# Antibody Fv variants against a HicB-like antitoxin domain protein

The binder covers a mixed surface on a bacterial HicB-like antitoxin domain-containing protein. Its heavy chain lies over strands bearing charged and aromatic side chains and over an acidic loop. Its light chain reaches a helical tryptophan and a neighbouring loop rich in proline.

Target sequence: MTEGNWTVYVDDNFHYMDEDERYCLGAFDSIDAAVAACRNIVDEFLKDKPAKTADELYDQYTSFGEDPWIKGPFPASDAPPFSAWSYARQRCNELRP

Starting Fv: VH: QVQLQESGPGLVKPSETLSLTCTVSGFSVEGKELHWVRQAPGKGLEWLGVIEFDGLTEYNTPFTSRLTISVDTSKNQFSLKLSSVTAADTAVYYCAREVKRVLLHWGQGTLVTVSS VL: EIVLTQSPDFQSVTPKEKVTITCRASQSVEDELHWYQQKPDQSPKLLIKHVSPLISGIPSRFSGSGSGTDFTLTINSLEAEDAATYYCQQNVVFPQTFGQGTKLEIK

All structures and outcomes here are computational predictions, judged at the binding interface, and none is measured. Numbering runs sequentially along each chain, without an antibody numbering scheme. Binder residues are marked heavy or light. Each design is compared with the parent sequence, meaning the best design up to that point.

## Heavy L56D + light D31A

When heavy L56D + light D31A is introduced into the starting Fv, predicted binding improves greatly. Heavy L56 only grazes target K71, whereas aspartate lies against it and pairs with its positive charge. Light A31 gives up a salt bridge to target R89 and nestles against target W85 and S86. Either change could drive the gain, and both enter the parent sequence.

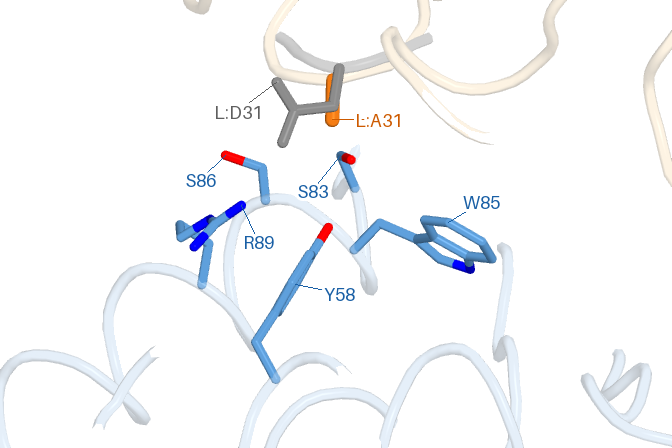
Light D31A near target W85, S86 and R89, with the old side chain gray, the new one orange and target residues blue. Throughout, dashed lines are the polar contacts of just the one model drawn; the text counts only contacts that most of the models share.

## Heavy D54Y + heavy R101L

The heavy D54Y + heavy R101L variant is expected to lose much of its affinity. In the parent sequence, heavy D54 forms a salt bridge with target K71, and heavy R101 rests on target W69. Both charges are removed, but the variant cannot be placed reliably on the target, so its contacts are unknown. Neither edit is kept.

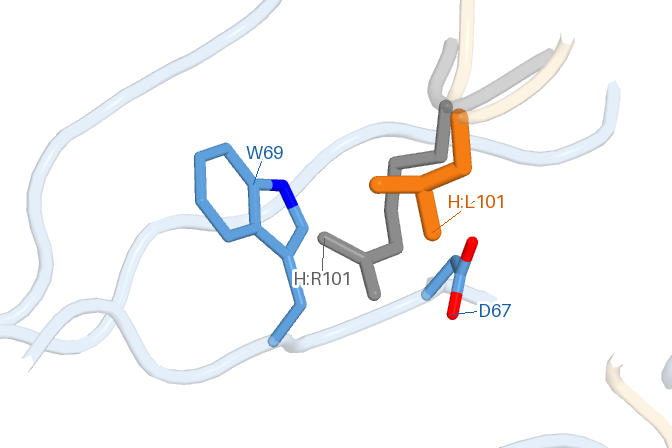
Heavy R101L, laid onto the parent's pose, beside target D67 and W69.

## Heavy D54W + light S56L

For heavy D54W + light S56L, the predicted call is reduced binding. Heavy W54 spreads over target Y9, W69 and K71 but loses the salt bridge to that lysine. Light L56 keeps serine's packing and backbone hydrogen bond with target Y16. This suggests that charge at heavy 54 is worth more than added aromatic surface. The parent sequence stands.

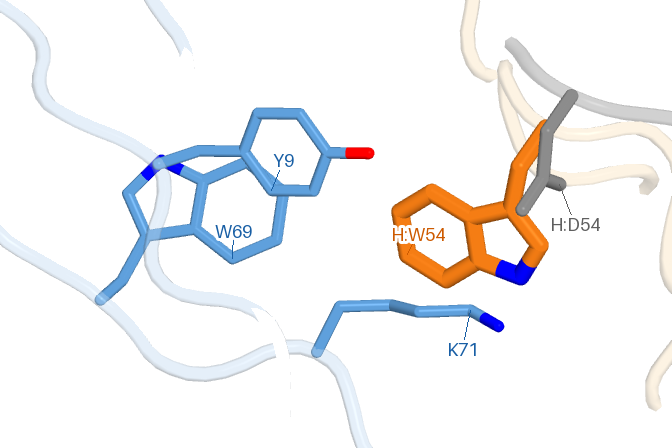
Heavy D54W with target Y9, W69 and K71.

## Heavy V99Y + heavy K100H

The heavy V99Y + heavy K100H variant is dropped, with far worse modelled binding. Heavy K100 reaches into an acidic patch, pairing with target D12 and hydrogen bonding to the backbone of target D12, H15 and D18. Of those bonds, the shorter, mostly neutral histidine keeps only the one to the D12 backbone. Heavy Y99 leaves target M17 for F14 and H15, and the binder shifts position.

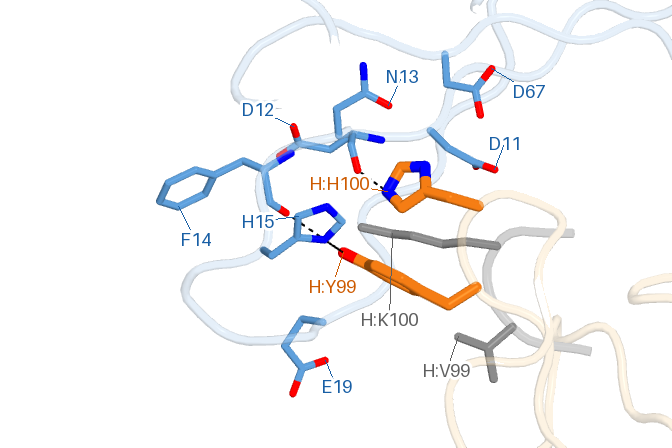
Heavy V99Y + heavy K100H among target D11, D12, F14 and H15.

## Heavy K100E + light I55V

With heavy K100E + light I55V in the parent sequence, computed binding declines sharply. Heavy E100 loses lysine's salt bridge and hydrogen bonds, merely resting on target H15 as the Fv moves. Light V55 loses just a glancing contact with target Y16. Repulsion between the new glutamate and the acidic patch is the likelier cause. Both edits are discarded.

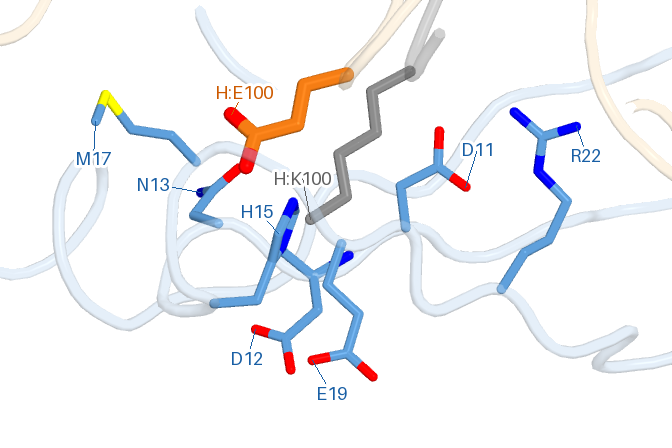
Heavy K100E near target D11, D12, H15 and E19.

## Heavy K100Q

The heavy K100Q variant is predicted to lose affinity. Glutamine still hydrogen bonds to the backbone of target D12, but the salt bridge and the bonds to the adjoining loop disappear. Made alone, this edit shows that the prediction depends on the lysine, probably for both its charge and its reach. Heavy K100 stays.

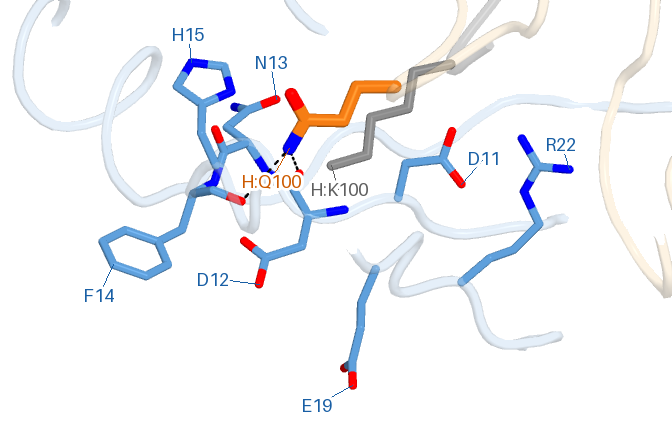
Heavy K100Q beside target D11, D12, H15 and E19.

## Light P53V

The predicted call on light P53V is enhanced binding. Proline touches target W85, while the branched valine reaches both W85 and T62 on the target's helical surface. Nearby, light H50 gains a hydrogen bond to target W85. A closer fit around the tryptophan plausibly outweighs the packing lost between heavy D56 and target K71. The edit joins the parent sequence.

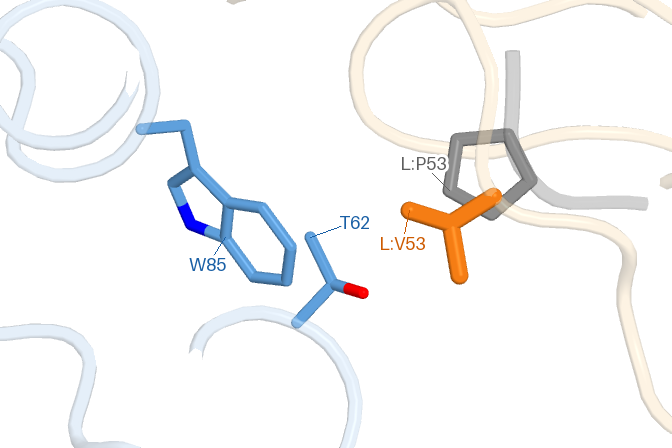
Light P53V with target T62 and W85.

## Light E30V + light K49V

The light E30V + light K49V variant is set aside, as it is predicted to bind worse. Light V30 still meets target S83 but cannot make glutamate's hydrogen bond to target S86. In the framework, light V49 loses lysine's faint contact with target W85. The links from light H50 to target W85 (its hydrogen bond) and from light V53 to target T62 also go, which may add to the cost.

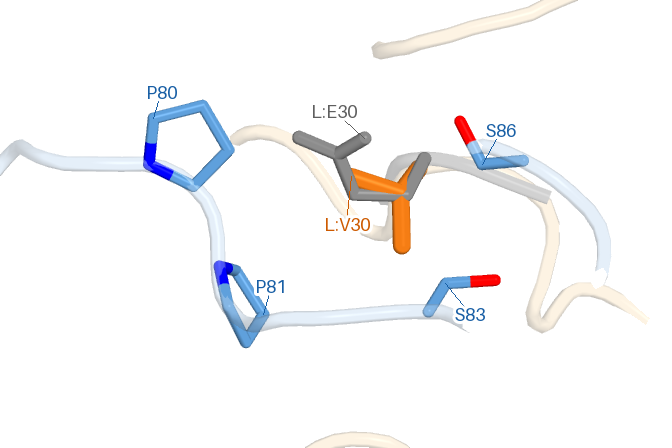
Light E30V near target S83 and S86.

## Heavy R101G + light E32D

When heavy R101G + light E32D is introduced, modelled binding falls steeply. In the current parent sequence, heavy R101 pairs with target D67 and lies on target W69, and glycine has no side chain for either role. The shorter light D32 loses glutamate's hydrogen bond to target S83. Both losses may contribute, and neither edit carries forward.

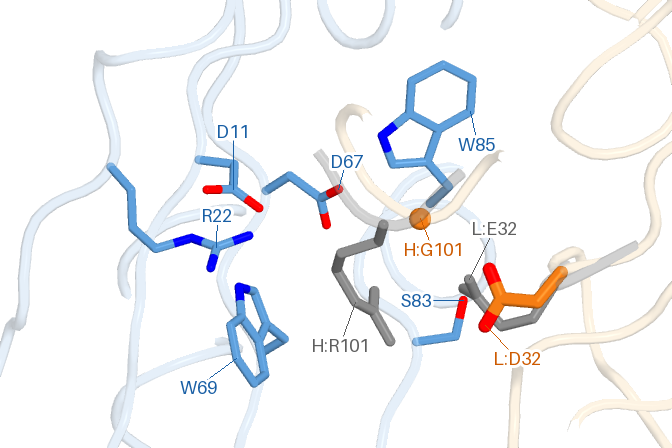
Heavy R101G + light E32D with target D67, W69, S83 and W85.

## Heavy R101W + light K49F

The heavy R101W + light K49F variant is expected to lose a great deal of affinity. Heavy W101 stays on target W69 without the salt bridge to target D67, and heavy K100 loses its own bridge to target D12. Light F49 adds packing against target Y16, M17 and W85, which apparently cannot make up for the missing charge pairs. The parent sequence is unchanged.

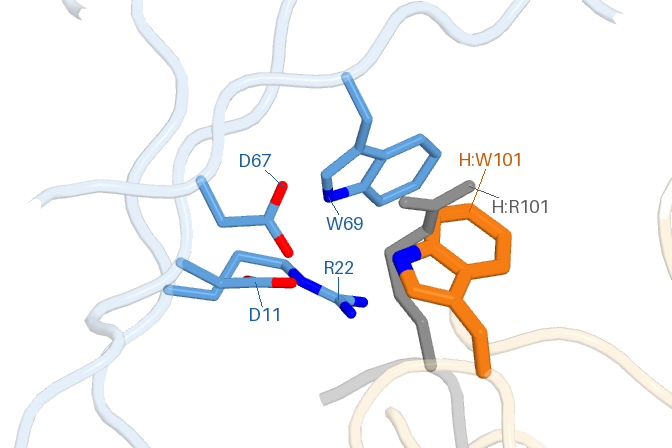
Heavy R101W beside target D67 and W69.

## Light V53L + light V92E

For light V53L + light V92E, the prediction is greatly reduced binding. Light L53 holds target W85 but loses T62, so a longer side chain does not ensure more contact. Light E92 still touches target P80, but it brings a charge to a nonpolar ring that offers no partner. The two effects cannot be separated, and the pair is dropped.

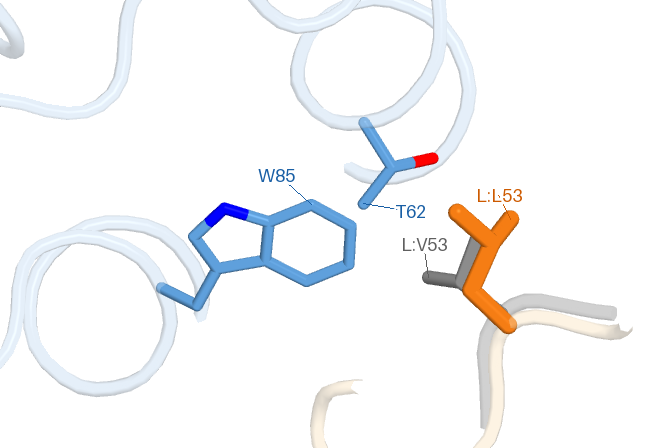
Light V53L with target T62 and W85.

## Heavy R97Y + heavy V99N

The heavy R97Y + heavy V99N variant is rejected, with much weaker computed binding. Heavy R97 forms a salt bridge with target E19, while tyrosine finds no lasting contact. Heavy N99 adds a hydrogen bond to the backbone of target M17, where this parent's valine has no firm hold. Removing a positive charge beside the acidic loop probably costs more than that bond returns.

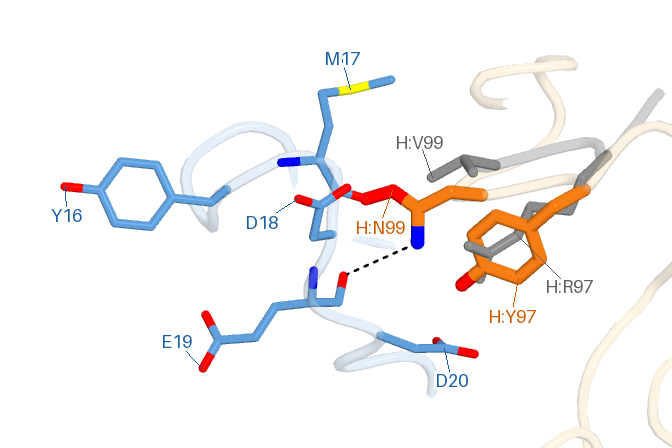
Heavy R97Y + heavy V99N along target M17, D18 and E19.

## Light E32Y + light H50I

Once light E32Y + light H50I is introduced, predicted binding declines markedly. Light Y32 preserves the contacts with target S83 and adds a hydrogen bond to the backbone of target A84. Light I50 touches target W85 but cannot hydrogen bond to it as histidine does, and light E30 lets go of target S83 and S86. These losses may explain the decline. Neither edit is retained.

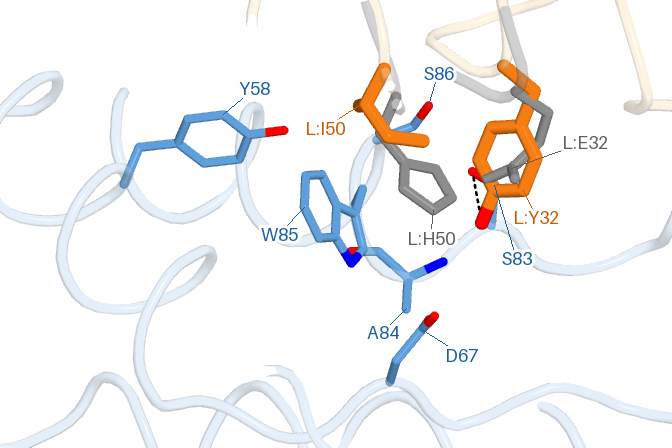
Light E32Y + light H50I around target S83, A84, W85 and S86.

## Light E32N + light V92E

The light E32N + light V92E variant is predicted to have far lower affinity. Light N32 loses the hydrogen bond to target S83, and light E92 only brushes target P80, against which valine sits. Both designs with glutamate at light 92 fare badly, hinting at a preference for nonpolar side chains, although neither isolates it. The parent sequence stays.

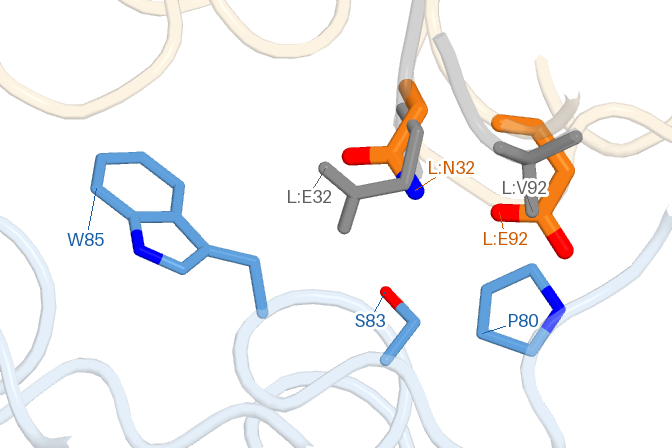
Light E32N + light V92E near target P80, S83 and W85.

## Heavy E33D + light V92W

On heavy E33D + light V92W, the predicted call is stronger binding. Heavy D33 preserves the salt bridge to target R22. Light W92 extends valine's contact with target P80 across A79, F82 and S83, though light A31 loses its packing on target W85 and S86. A broad ring covering the loop is a plausible source of the gain, but it is not tested alone. Both edits join the parent sequence.

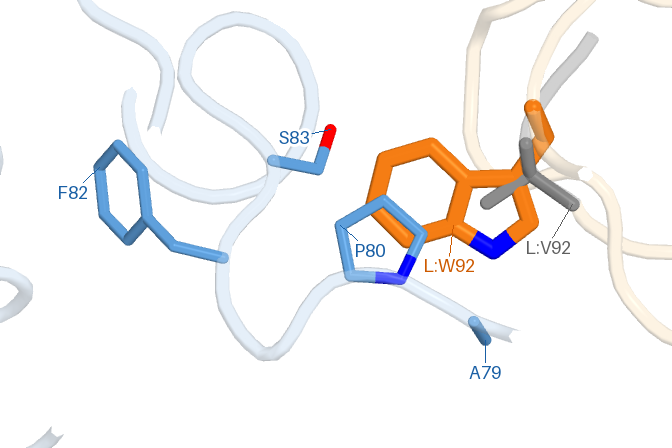
Light V92W with target A79, P80, F82 and S83.

## Heavy F53R + heavy R101Y

The heavy F53R + heavy R101Y variant is dropped, since it is expected to bind far worse. The edits remove the ring of heavy F53, which lies against target Y9, W69 and K71, and the charge of heavy R101, which pairs with target D67. Arginine at heavy 53 might also repel target K71, but no dependable bound structure emerges to check this.

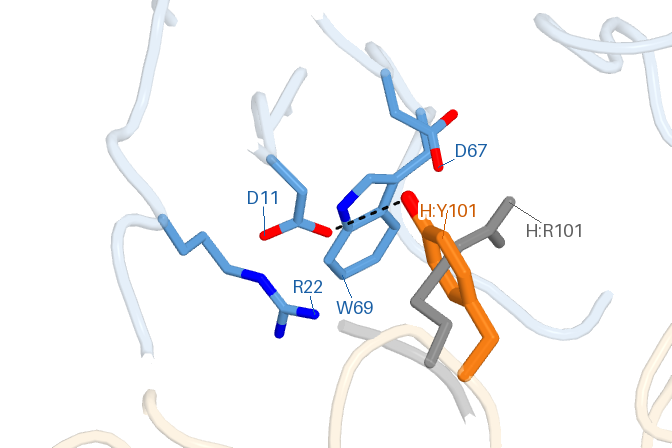
Heavy R101Y near target D67 and W69.

## Heavy H105N + light E32I

When heavy H105N + light E32I is introduced, computed binding declines. In the parent sequence, heavy H105 only skims target D18 and light E32 only skims target W85. Neither replacement keeps a stable contact, and heavy K32 comes away from target D20. Such small changes do not clearly explain the result. The edits are left out.

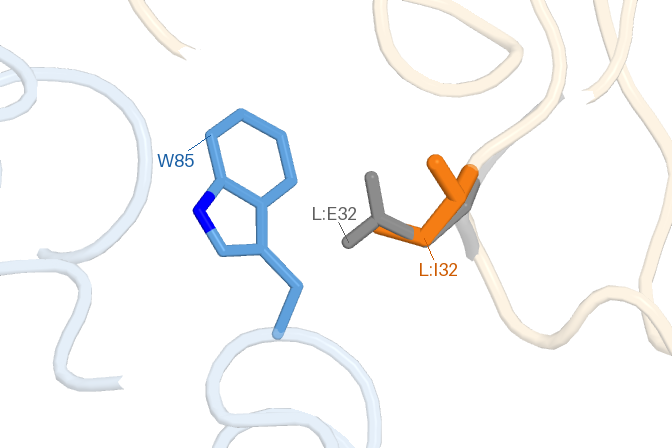
Light E32I beside target W85.

## Light N91D + light W92F

The light N91D + light W92F variant is expected to keep about the affinity of the parent sequence. Light 91 has no settled target contact with either side chain. Light F92 holds target A79 and P80 but loses F82 and S83. In possible compensation, light A31 returns to target W85 and light E32 hydrogen bonds to target S83. With no clear gain, the parent sequence stands.

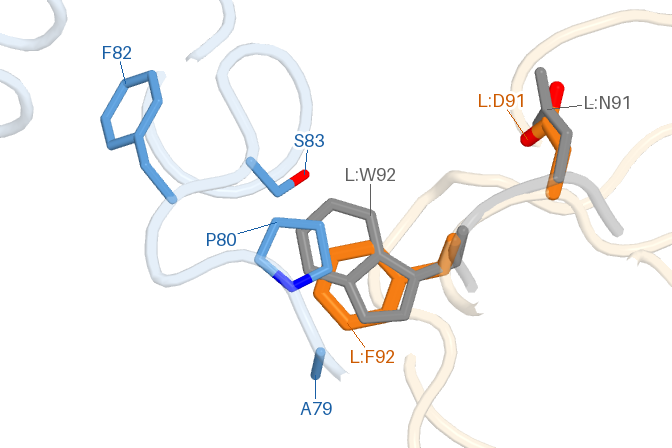
Light N91D + light W92F with target A79, P80, F82 and S83.

## Heavy E33D + heavy L56D + light D31A + light P53V + light V92W

The best design overall carries these edits. It is predicted to bind far better than the starting Fv, and its interface is modelled with confidence.

Final Fv: VH: QVQLQESGPGLVKPSETLSLTCTVSGFSVEGKDLHWVRQAPGKGLEWLGVIEFDGDTEYNTPFTSRLTISVDTSKNQFSLKLSSVTAADTAVYYCAREVKRVLLHWGQGTLVTVSS VL: EIVLTQSPDFQSVTPKEKVTITCRASQSVEAELHWYQQKPDQSPKLLIKHVSVLISGIPSRFSGSGSGTDFTLTINSLEAEDAATYYCQQNWVFPQTFGQGTKLEIK

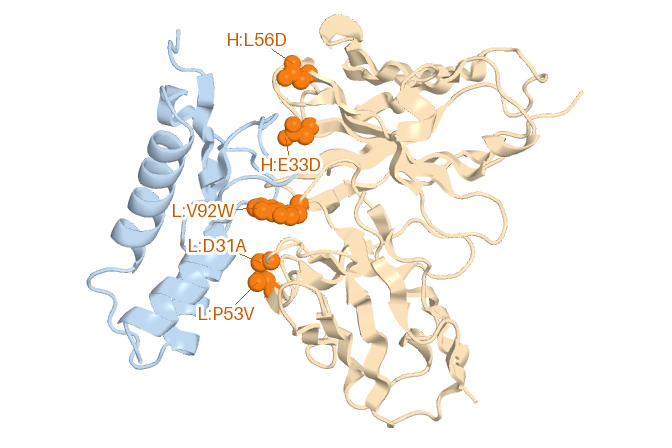
The whole final complex, with the target pale blue, the binder pale orange and side chains that differ from the start as orange spheres.

## What this target wants from a binder

On the heavy chain, the predictions favor matched charges. The clearest case is lysine at heavy 100, facing target D12 and nearby backbone. Paired edits also support arginine at heavy 101, against target D67 and W69, and more tentatively at heavy 97, near target E19. Acidic side chains at heavy 52, 54 and 56 surround target K71, and either acid at heavy 33 pairs with target R22. Heavy F53 covers target Y9 and W69, while heavy V99 and L104 meet target M17.

On the light chain, the predictions favor close nonpolar fit. Valine at light 53 spans target T62 and W85, and an aromatic ring at light 92 covers target A79 and P80. Light E30, which hydrogen bonds to target S86, and light H50, beside target W85, appear worth keeping. So does light E32, although it is never changed alone and has no firm contact in the final model.

The changes to avoid are neutralizing or reversing heavy K100, replacing heavy R101 and placing an acid at light 92. Designs that trade one of the heavy chain's salt bridges for aromatic bulk are consistently predicted to bind worse, even when the new ring touches more of the target.